# Binding a DNA ligase D phosphoesterase domain

A loop tryptophan lies beside a stretch of largely nonpolar strand surface on this target, a DNA ligase D 3'-phosphoesterase domain-containing protein from Bdellovibrionota. The binder is a helical, 69-residue miniprotein. Every structure and binding outcome here is predicted from a computed interface, not measured.

Target sequence: MALEKYRRKRDFSRTPEPASRIGRPIKGADPEEPFFVVQEHHASRLHYDFRLEAEGVLKSWAIPKEPLQDPYVKRLAIETEDHPLEYGSFSGRIPEGEYGAGTVSIWDRGTYRNLMAKKRHPKTLAESMRDGHIEIFLKGKRMKGAFALVRTGEERGKAQWILVKMWDAYVRSSTARAA

Starting binder: NKLKKVKKMSPREAVKFLTEQLRKGNFKVFKEALKIAKKRLKKEGKKSRAFFILRKILGRNYKEKKKSQ

This is the structural model for those sequences.
């Protein structure tokens, strides 16, 4: 059942998070440019929830550190349960005692293109996720240009990925190590 | 052919190679090399060193705090 894990973890009589609205498209979405969102979550530890619209849900990862436009910086991304599309506009407080208690705000939002769909042997986002190799072009205010998500393993039942900025015109240097 | 060399690399060399593949965008090579490195280091009984190397690659090393500027 879609969103089963999302629903199991929450008591909707106690949280303002949306219960679920399967298949509701994000307003203004072009089928070729689906929605993405990054939500800043001030829980027990600050993290960033990175979400991609695909197959009627938000495919989701928790990223402990702020995403950067720097190809020399790799970010751990822990795959989490699918979220309803409606969650992409959620901001607010999740009460203490509930799963994910803390404050959620929108850190970035926009559309993305699936770069694997235009290759000689095209892949949908779902196929790319199964293969553990996603390449996307983000059109956000903060996150711009090509990014890759690469699955590296599994720990405690959760797939572990690395988020990496790919080389293009949107690269921004940081104080990270230079080769 | 470089993937075959991963079987014989020291942990330090493997981290460098894997990091370079990520930086260059050679993600298919990175994934295969990582699989080889994990298997080899565990088999060689270098569990604590293998764990340290994997944390460096997977970004779990809290010593790598960075400024935005």
């Amino acid at each position: 059942m879609a969103l089963e894990k999302y629903r199991r973890k929450r008591d909707f009589s106690r949280t303002p998070e949306p219960a679920s609205r399967i298949g509701r498209p994000i307003k203004g979405a072009d089928p070729e440019e689906p929605f993405f969102v990054v939500q800043e979550h001030h829980a027990s530890r600050l993290h960033y929830d990175f979400r991609l619209e695909a197959e009627g849900v938000l495919k989701s990862w928790a990223i402990p550190k702020e995403p950067l436009q720097d190809p020399y910086v790799k970010r751990l991304a822990i795959e989490t349960e699918d979220h309803p599309l409606e969650y992409g506009s959620f901001s607010g407080r999740i009460p203490e005692g509930e799963y994910g208690a803390g404050t959620v705000s929108i850190w970035d939002r926009g559309t993305y293109r699936n770069l694997m769909a235009k290759k000689r042997h095209p892949k949908t986002l779902a196929e790319s996720m199964r293969d553990g190799h996603i390449e996307i072009f983000l059109k956000g205010k903060r996150m711009k240009g090509a990014f890759a998500l690469v699955r590296t393993g599994e720990e405690r039942g959760k797939a572990q990925w690395i988020l990496v900025k790919m080389w293009d015109a949107y690269v921004r240097s940081s104080t990270a190590r230079a080769a | 052919n470089k993937l075959k060399k991963v079987k014989k690399m020291s942990p330090r060399e493997a981290v460098k190679f894997l990091t370079e593949q990520l930086r260059k965008g050679n993600f298919k090579v990175f994934k295969e090399a990582l699989k080889i490195a994990k298997k080899r280091l565990k088999k060689e009984g270098k569990k604590s060193r293998a764990f340290f190397i994997l944390r460096k690659i997977l970004g779990r090393n809290y010593k790598e705090k960075k400024k935005s500027q």

Binder helix 2 meets the target's loops through Leu22 and Arg23. Helix 3 lays Phe27, Phe30 and Leu34 on the strands, and helix 4 adds Leu58. Substitutions are always in the binder, and each variant is built from and compared with the best design so far.

## The loops and strand surface

What follows from methionine in place of Arg23, valine in place of Phe27, glutamate in place of Lys38 and methionine in place of Arg60?

Prediction: The modelled interface deteriorates sharply, with no reliable pose. Phe27 had covered target His133, Ala148, Val150, Val164 and Met166, probably too broad a patch for valine, though the substitutions cannot be judged separately.

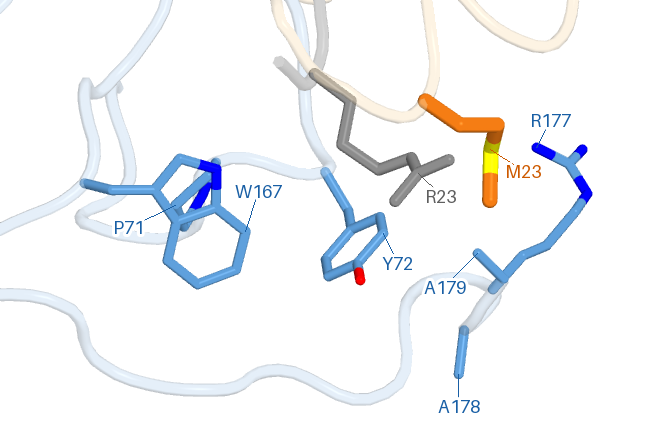
Methionine (orange) in place of Arg23 (gray), overlaid on the earlier pose near target Tyr72 and Trp167 (blue). Each close-up shows one of several predicted models, with close polar atoms joined by dashes; the description keeps to bonds found in a majority of the models.

How does the binder fare with tryptophan in place of Arg23, histidine in place of Leu34, glutamate in place of Lys67 and asparagine in place of Gln69?

Prediction: This variant is expected to destabilize the complex greatly, and its placement is uncertain. Arg23 had rested against target Tyr72, and Leu34 against Thr152. Rigid rings may suit these spots poorly.

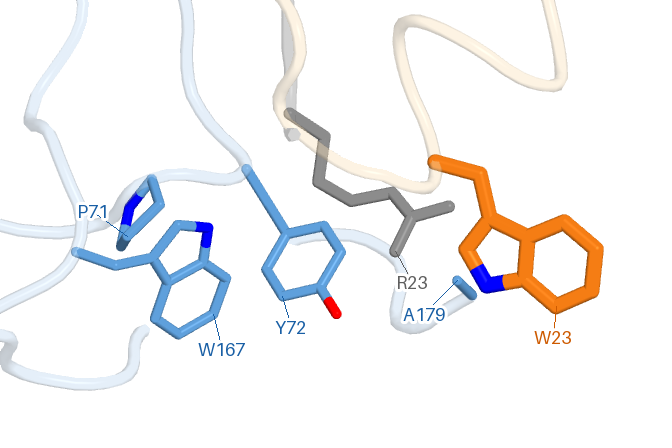
Tryptophan in place of Arg23, overlaid on the earlier pose near target Tyr72 and Trp167.

What about valine in place of Leu22, methionine in place of Phe27, phenylalanine in place of Leu58 and arginine in place of Lys66?

Prediction: The modelled interface is far poorer, and no dependable pose emerges. Leu22, Phe27 and Leu58 had met target Lys74, the strand patch and Ile162, respectively. Their replacements remain nonpolar, suggesting that shape matters too.

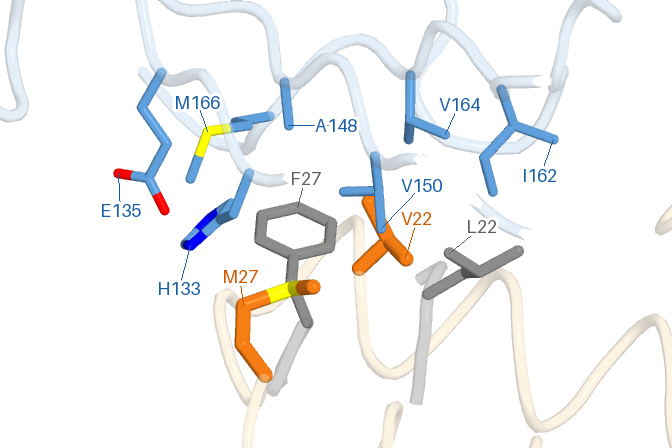
Methionine in place of Phe27 and valine in place of Leu22, with target His133, Val150, Ile162 and Val164.

## Around target Thr152

What comes of alanine in place of Val15, arginine in place of Lys38 and glutamate in place of Phe52?

Prediction: The modelled interface improves, and all three substitutions carry forward. Arg38 keeps lysine's hydrogen bond to the target Thr152 backbone, while positions 15 and 52 make no lasting contact before or after. The pose shifts: Leu22 gains target Ile162, Leu58 gains Lys74, and Phe27 loses Val164. Which substitution helps is unresolved.

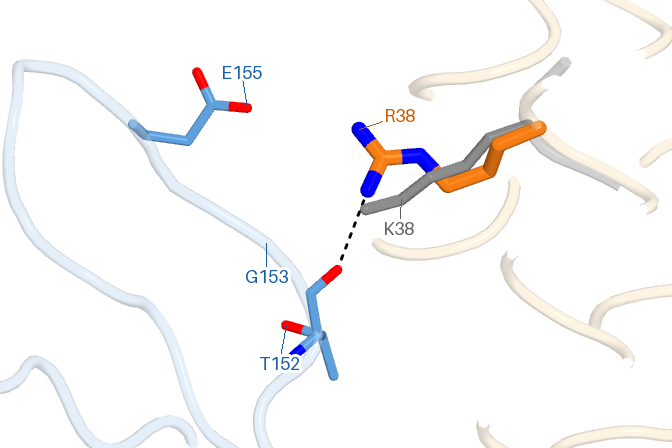
Arginine in place of Lys38, beside target Thr152 and Gly153.

What happens with asparagine in place of Thr19, tryptophan in place of Phe30 and methionine in place of Leu54?

Prediction: A large deterioration of the modelled interface accompanies a different pose. Positions 30 and 54 both leave target Thr152, Trp30 for Lys74, Ile162 and Val164, and Met54 for Trp167. Asn19 hydrogen-bonds to the target Trp167 backbone, but the new contacts apparently cannot replace the old fit.

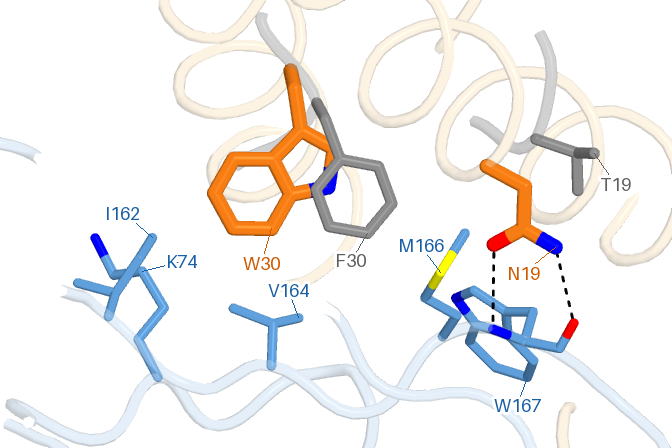
Tryptophan in place of Phe30 and asparagine in place of Thr19, with the old binder overlaid on the new pose near target Ile162 and Trp167.

## Beside target Lys74

What is the effect of methionine in place of Leu22 alone?

Prediction: It is predicted to destabilize the complex severely, leaving no trustworthy pose. Leu22 had nestled against target Lys74, Ile162 and Val164. A longer, more flexible chain may fill that space less snugly.

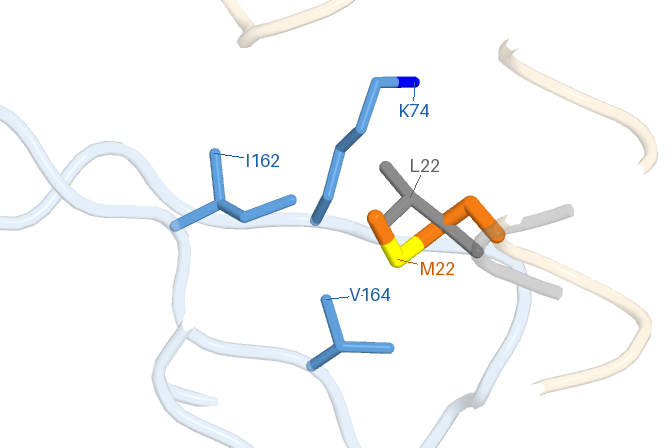
Methionine in place of Leu22, with target Lys74, Ile162 and Val164.

And isoleucine in place of Leu22?

Prediction: Here too the modelled interface deteriorates greatly and the pose is uncertain. Isoleucine matches leucine's size but branches nearer the backbone, so the same target residues seem to need leucine's particular shape.

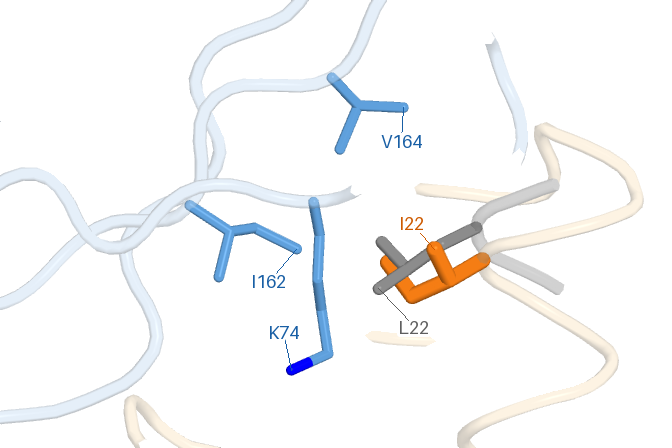
Isoleucine in place of Leu22, with target Lys74, Ile162 and Val164.

What does asparagine in place of Arg23 do?

Prediction: This substitution is predicted to stabilize the complex and is kept. Asn23 retains the packing on target Tyr72 and the backbone hydrogen bond to Trp167, and adds a hydrogen bond to Lys74. A neutral amide plausibly suits that lysine better than another positive charge. Elsewhere, Phe27 regains target Val164, Asn61 bonds to the Lys74 backbone, and Leu22 loses Ile162.

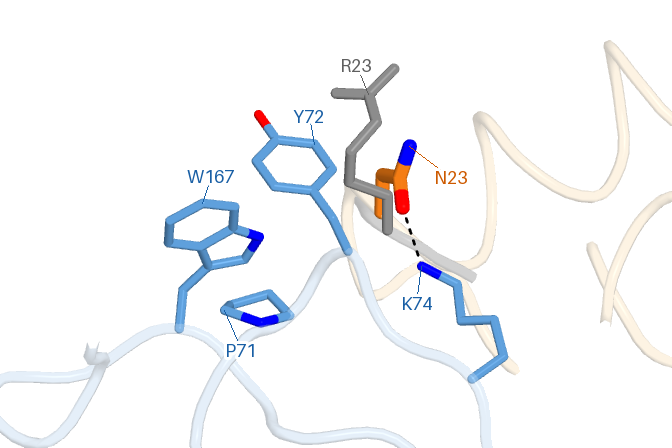
Asparagine in place of Arg23, among target Tyr72, Lys74 and Trp167.

What results from tyrosine in place of Asn23, serine in place of Phe30 and glutamine in place of Lys31?

Prediction: The modelled interface becomes much worse, without a credible pose. Serine offers little to cover target Val150 and Thr152, as Phe30 did. Asn23's bond to target Lys74 and Lys31's to the Asp131 backbone are also at risk, so the cause may be shared.

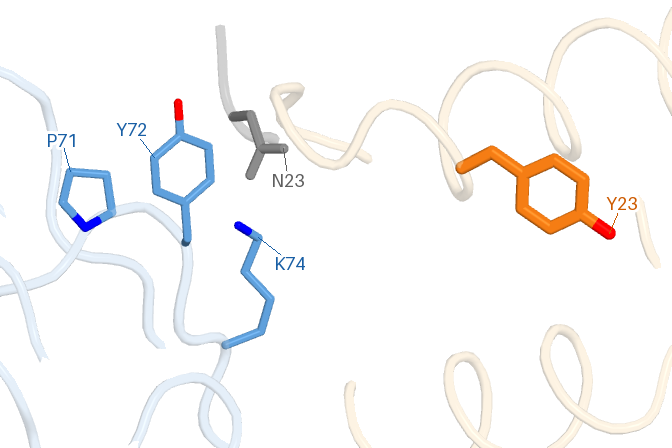
Tyrosine in place of Asn23, overlaid on the earlier pose near target Tyr72 and Lys74.

## The margins and the target Asp131 region

Where do glutamate in place of Lys4, lysine in place of Arg38, isoleucine in place of Ala50 and asparagine in place of Ser68 lead?

Prediction: The modelled interface improves, making this the best design so far. Lys38 keeps the bond to the target Thr152 backbone, and the other three positions have no steady target contact either way. Leu22 recovers target Ile162, while Asn61 loses its bond to Lys74. These contacts do not clearly explain the gain.

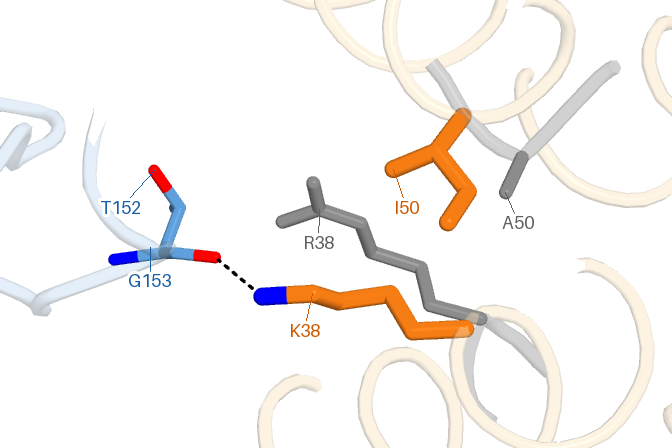
Lysine in place of Arg38 and isoleucine in place of Ala50, with target Thr152 and Gly153.

What about leucine in place of Lys31, aspartate in place of Asn61 and aspartate in place of the binder's Lys65?

Prediction: The modelled interface holds about level, and the variant is set aside. In a shifted pose, Leu31 gives up lysine's hydrogen bonds to the target Asp131 and Gly132 backbones, keeps Val150 and adds His133. Asp61 forms a salt bridge with the target's own Lys65, while binder Asp65 only grazes target Arg45. Gains and losses may cancel.

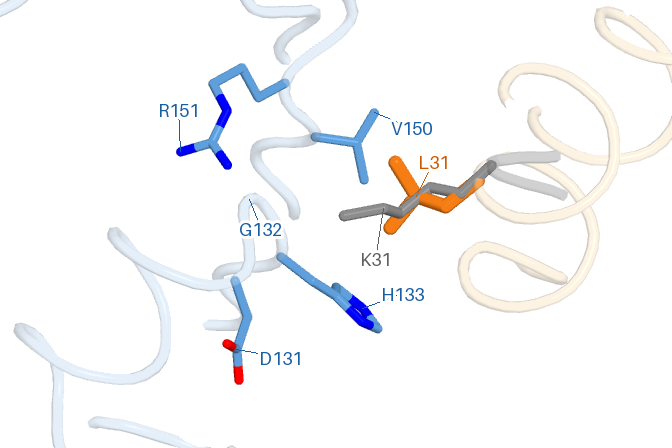
Leucine in place of Lys31, near target Asp131, Gly132, His133 and Val150.

How do phenylalanine in place of Leu22, tyrosine in place of Asn23 and serine in place of Lys31 fare?

Prediction: Together they strongly destabilize the modelled complex. Phe22 leaves target Lys74 and Ile162 for Tyr72, Tyr23 packs along the loop without asparagine's hydrogen bonds, and Ser31 loses steady contact. As the pose shifts, Phe27 loses target His133 and Met166, and Phe30 loses Thr152. The added rings may pry helix 3 from the strands.

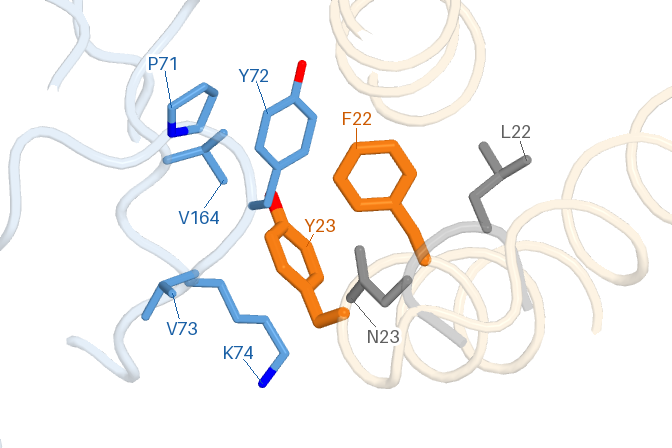
Tyrosine in place of Asn23 and phenylalanine in place of Leu22, with the old binder overlaid on the new pose near target Tyr72 and Lys74.

What does aspartate in place of Asn61 do alone?

Prediction: The modelled interface is essentially unchanged, so Asn61 stays. The pose shifts and this previously unengaged position again forms a salt bridge with target Lys65. Such a pair may barely repay the cost of shedding water.

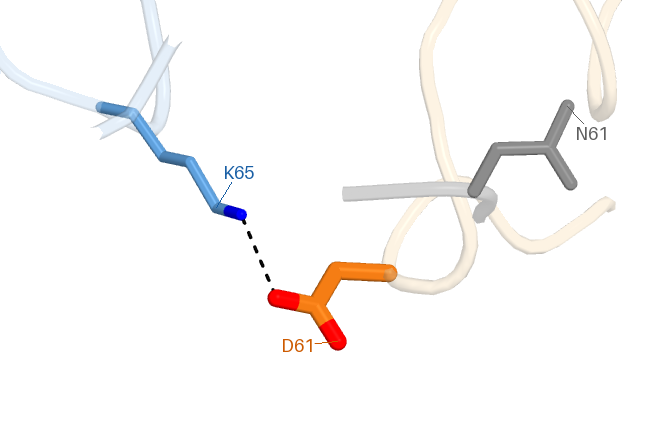
Aspartate in place of Asn61 near target Lys65, with the old binder overlaid on the new pose.

## The target Tyr72 loop and its surroundings

What follows from alanine in place of Leu3, lysine in place of Glu4, arginine in place of Asn23 and valine in place of Leu54?

Prediction: The modelled interface deteriorates steeply. Arg23 keeps target Tyr72 and Trp167 but lacks the bond to Lys74, and the shorter Val54 only brushes Thr152, where leucine packed. Positions 3 and 4 remain unengaged. Phe27 gains target Glu135, evidently without compensating.

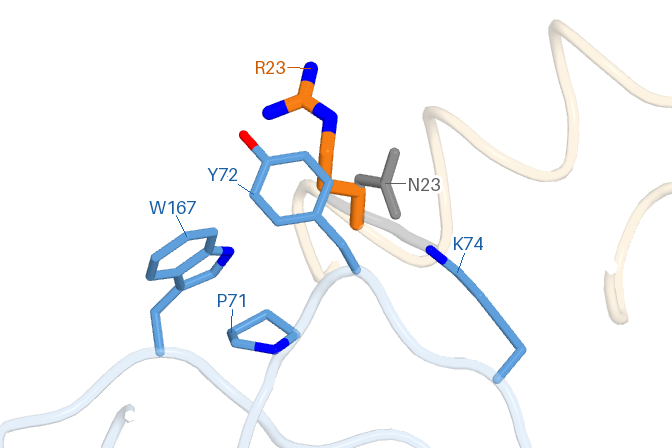
Arginine in place of Asn23, with target Tyr72, Lys74 and Trp167.

What if arginine in place of Asn23 is the only substitution?

Prediction: It is predicted to destabilize the complex, though less severely, so Asn23 remains. The bond to target Lys74 again disappears, while Lys31 adds packing on Gly132. The milder loss suggests that the previous variant's other substitutions also cost something.

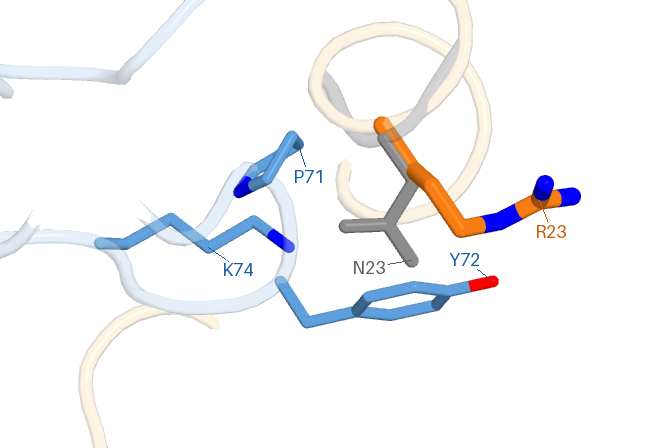
Arginine in place of Asn23, beside target Pro71, Tyr72 and Lys74.

## What the target wants

The best design overall carries Glu4, Ala15, Asn23, Ile50, Glu52 and Asn68, with Lys38 restored. Its interface is confidently modelled and predicted to be far better than the starting one.

Final binder: NKLEKVKKMSPREAAKFLTEQLNKGNFKVFKEALKIAKKRLKKEGKKSRIFEILRKILGRNYKEKKKNQ

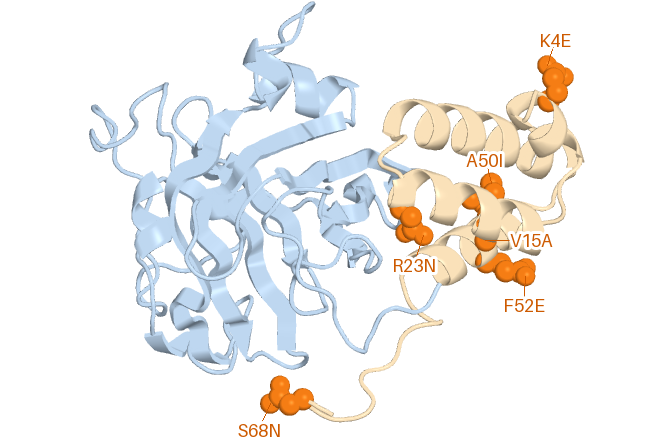
The final complex, with the target pale blue, the binder pale orange and side chains that differ from the start as orange spheres.

The predictions favor leucine at binder position 22, against target Lys74 and Ile162, and a small, neutral hydrogen-bonding asparagine at 23, among Tyr72, Lys74 and Trp167. They favor keeping Phe27 and Phe30 on the strands around target Val150, supported by Leu34 and Leu54 on Thr152 and Leu58 on Lys74 through Leu76 and Ile162, although these positions change only in combinations. Lysine or arginine at 38 can bond to the target Thr152 backbone. Lys31 does likewise at Asp131 and Gly132, but appears replaceable.

The predictions argue against methionine or isoleucine at 22, arginine at 23 and, less certainly, large rings at either. A salt bridge from position 61 brings no computed advantage.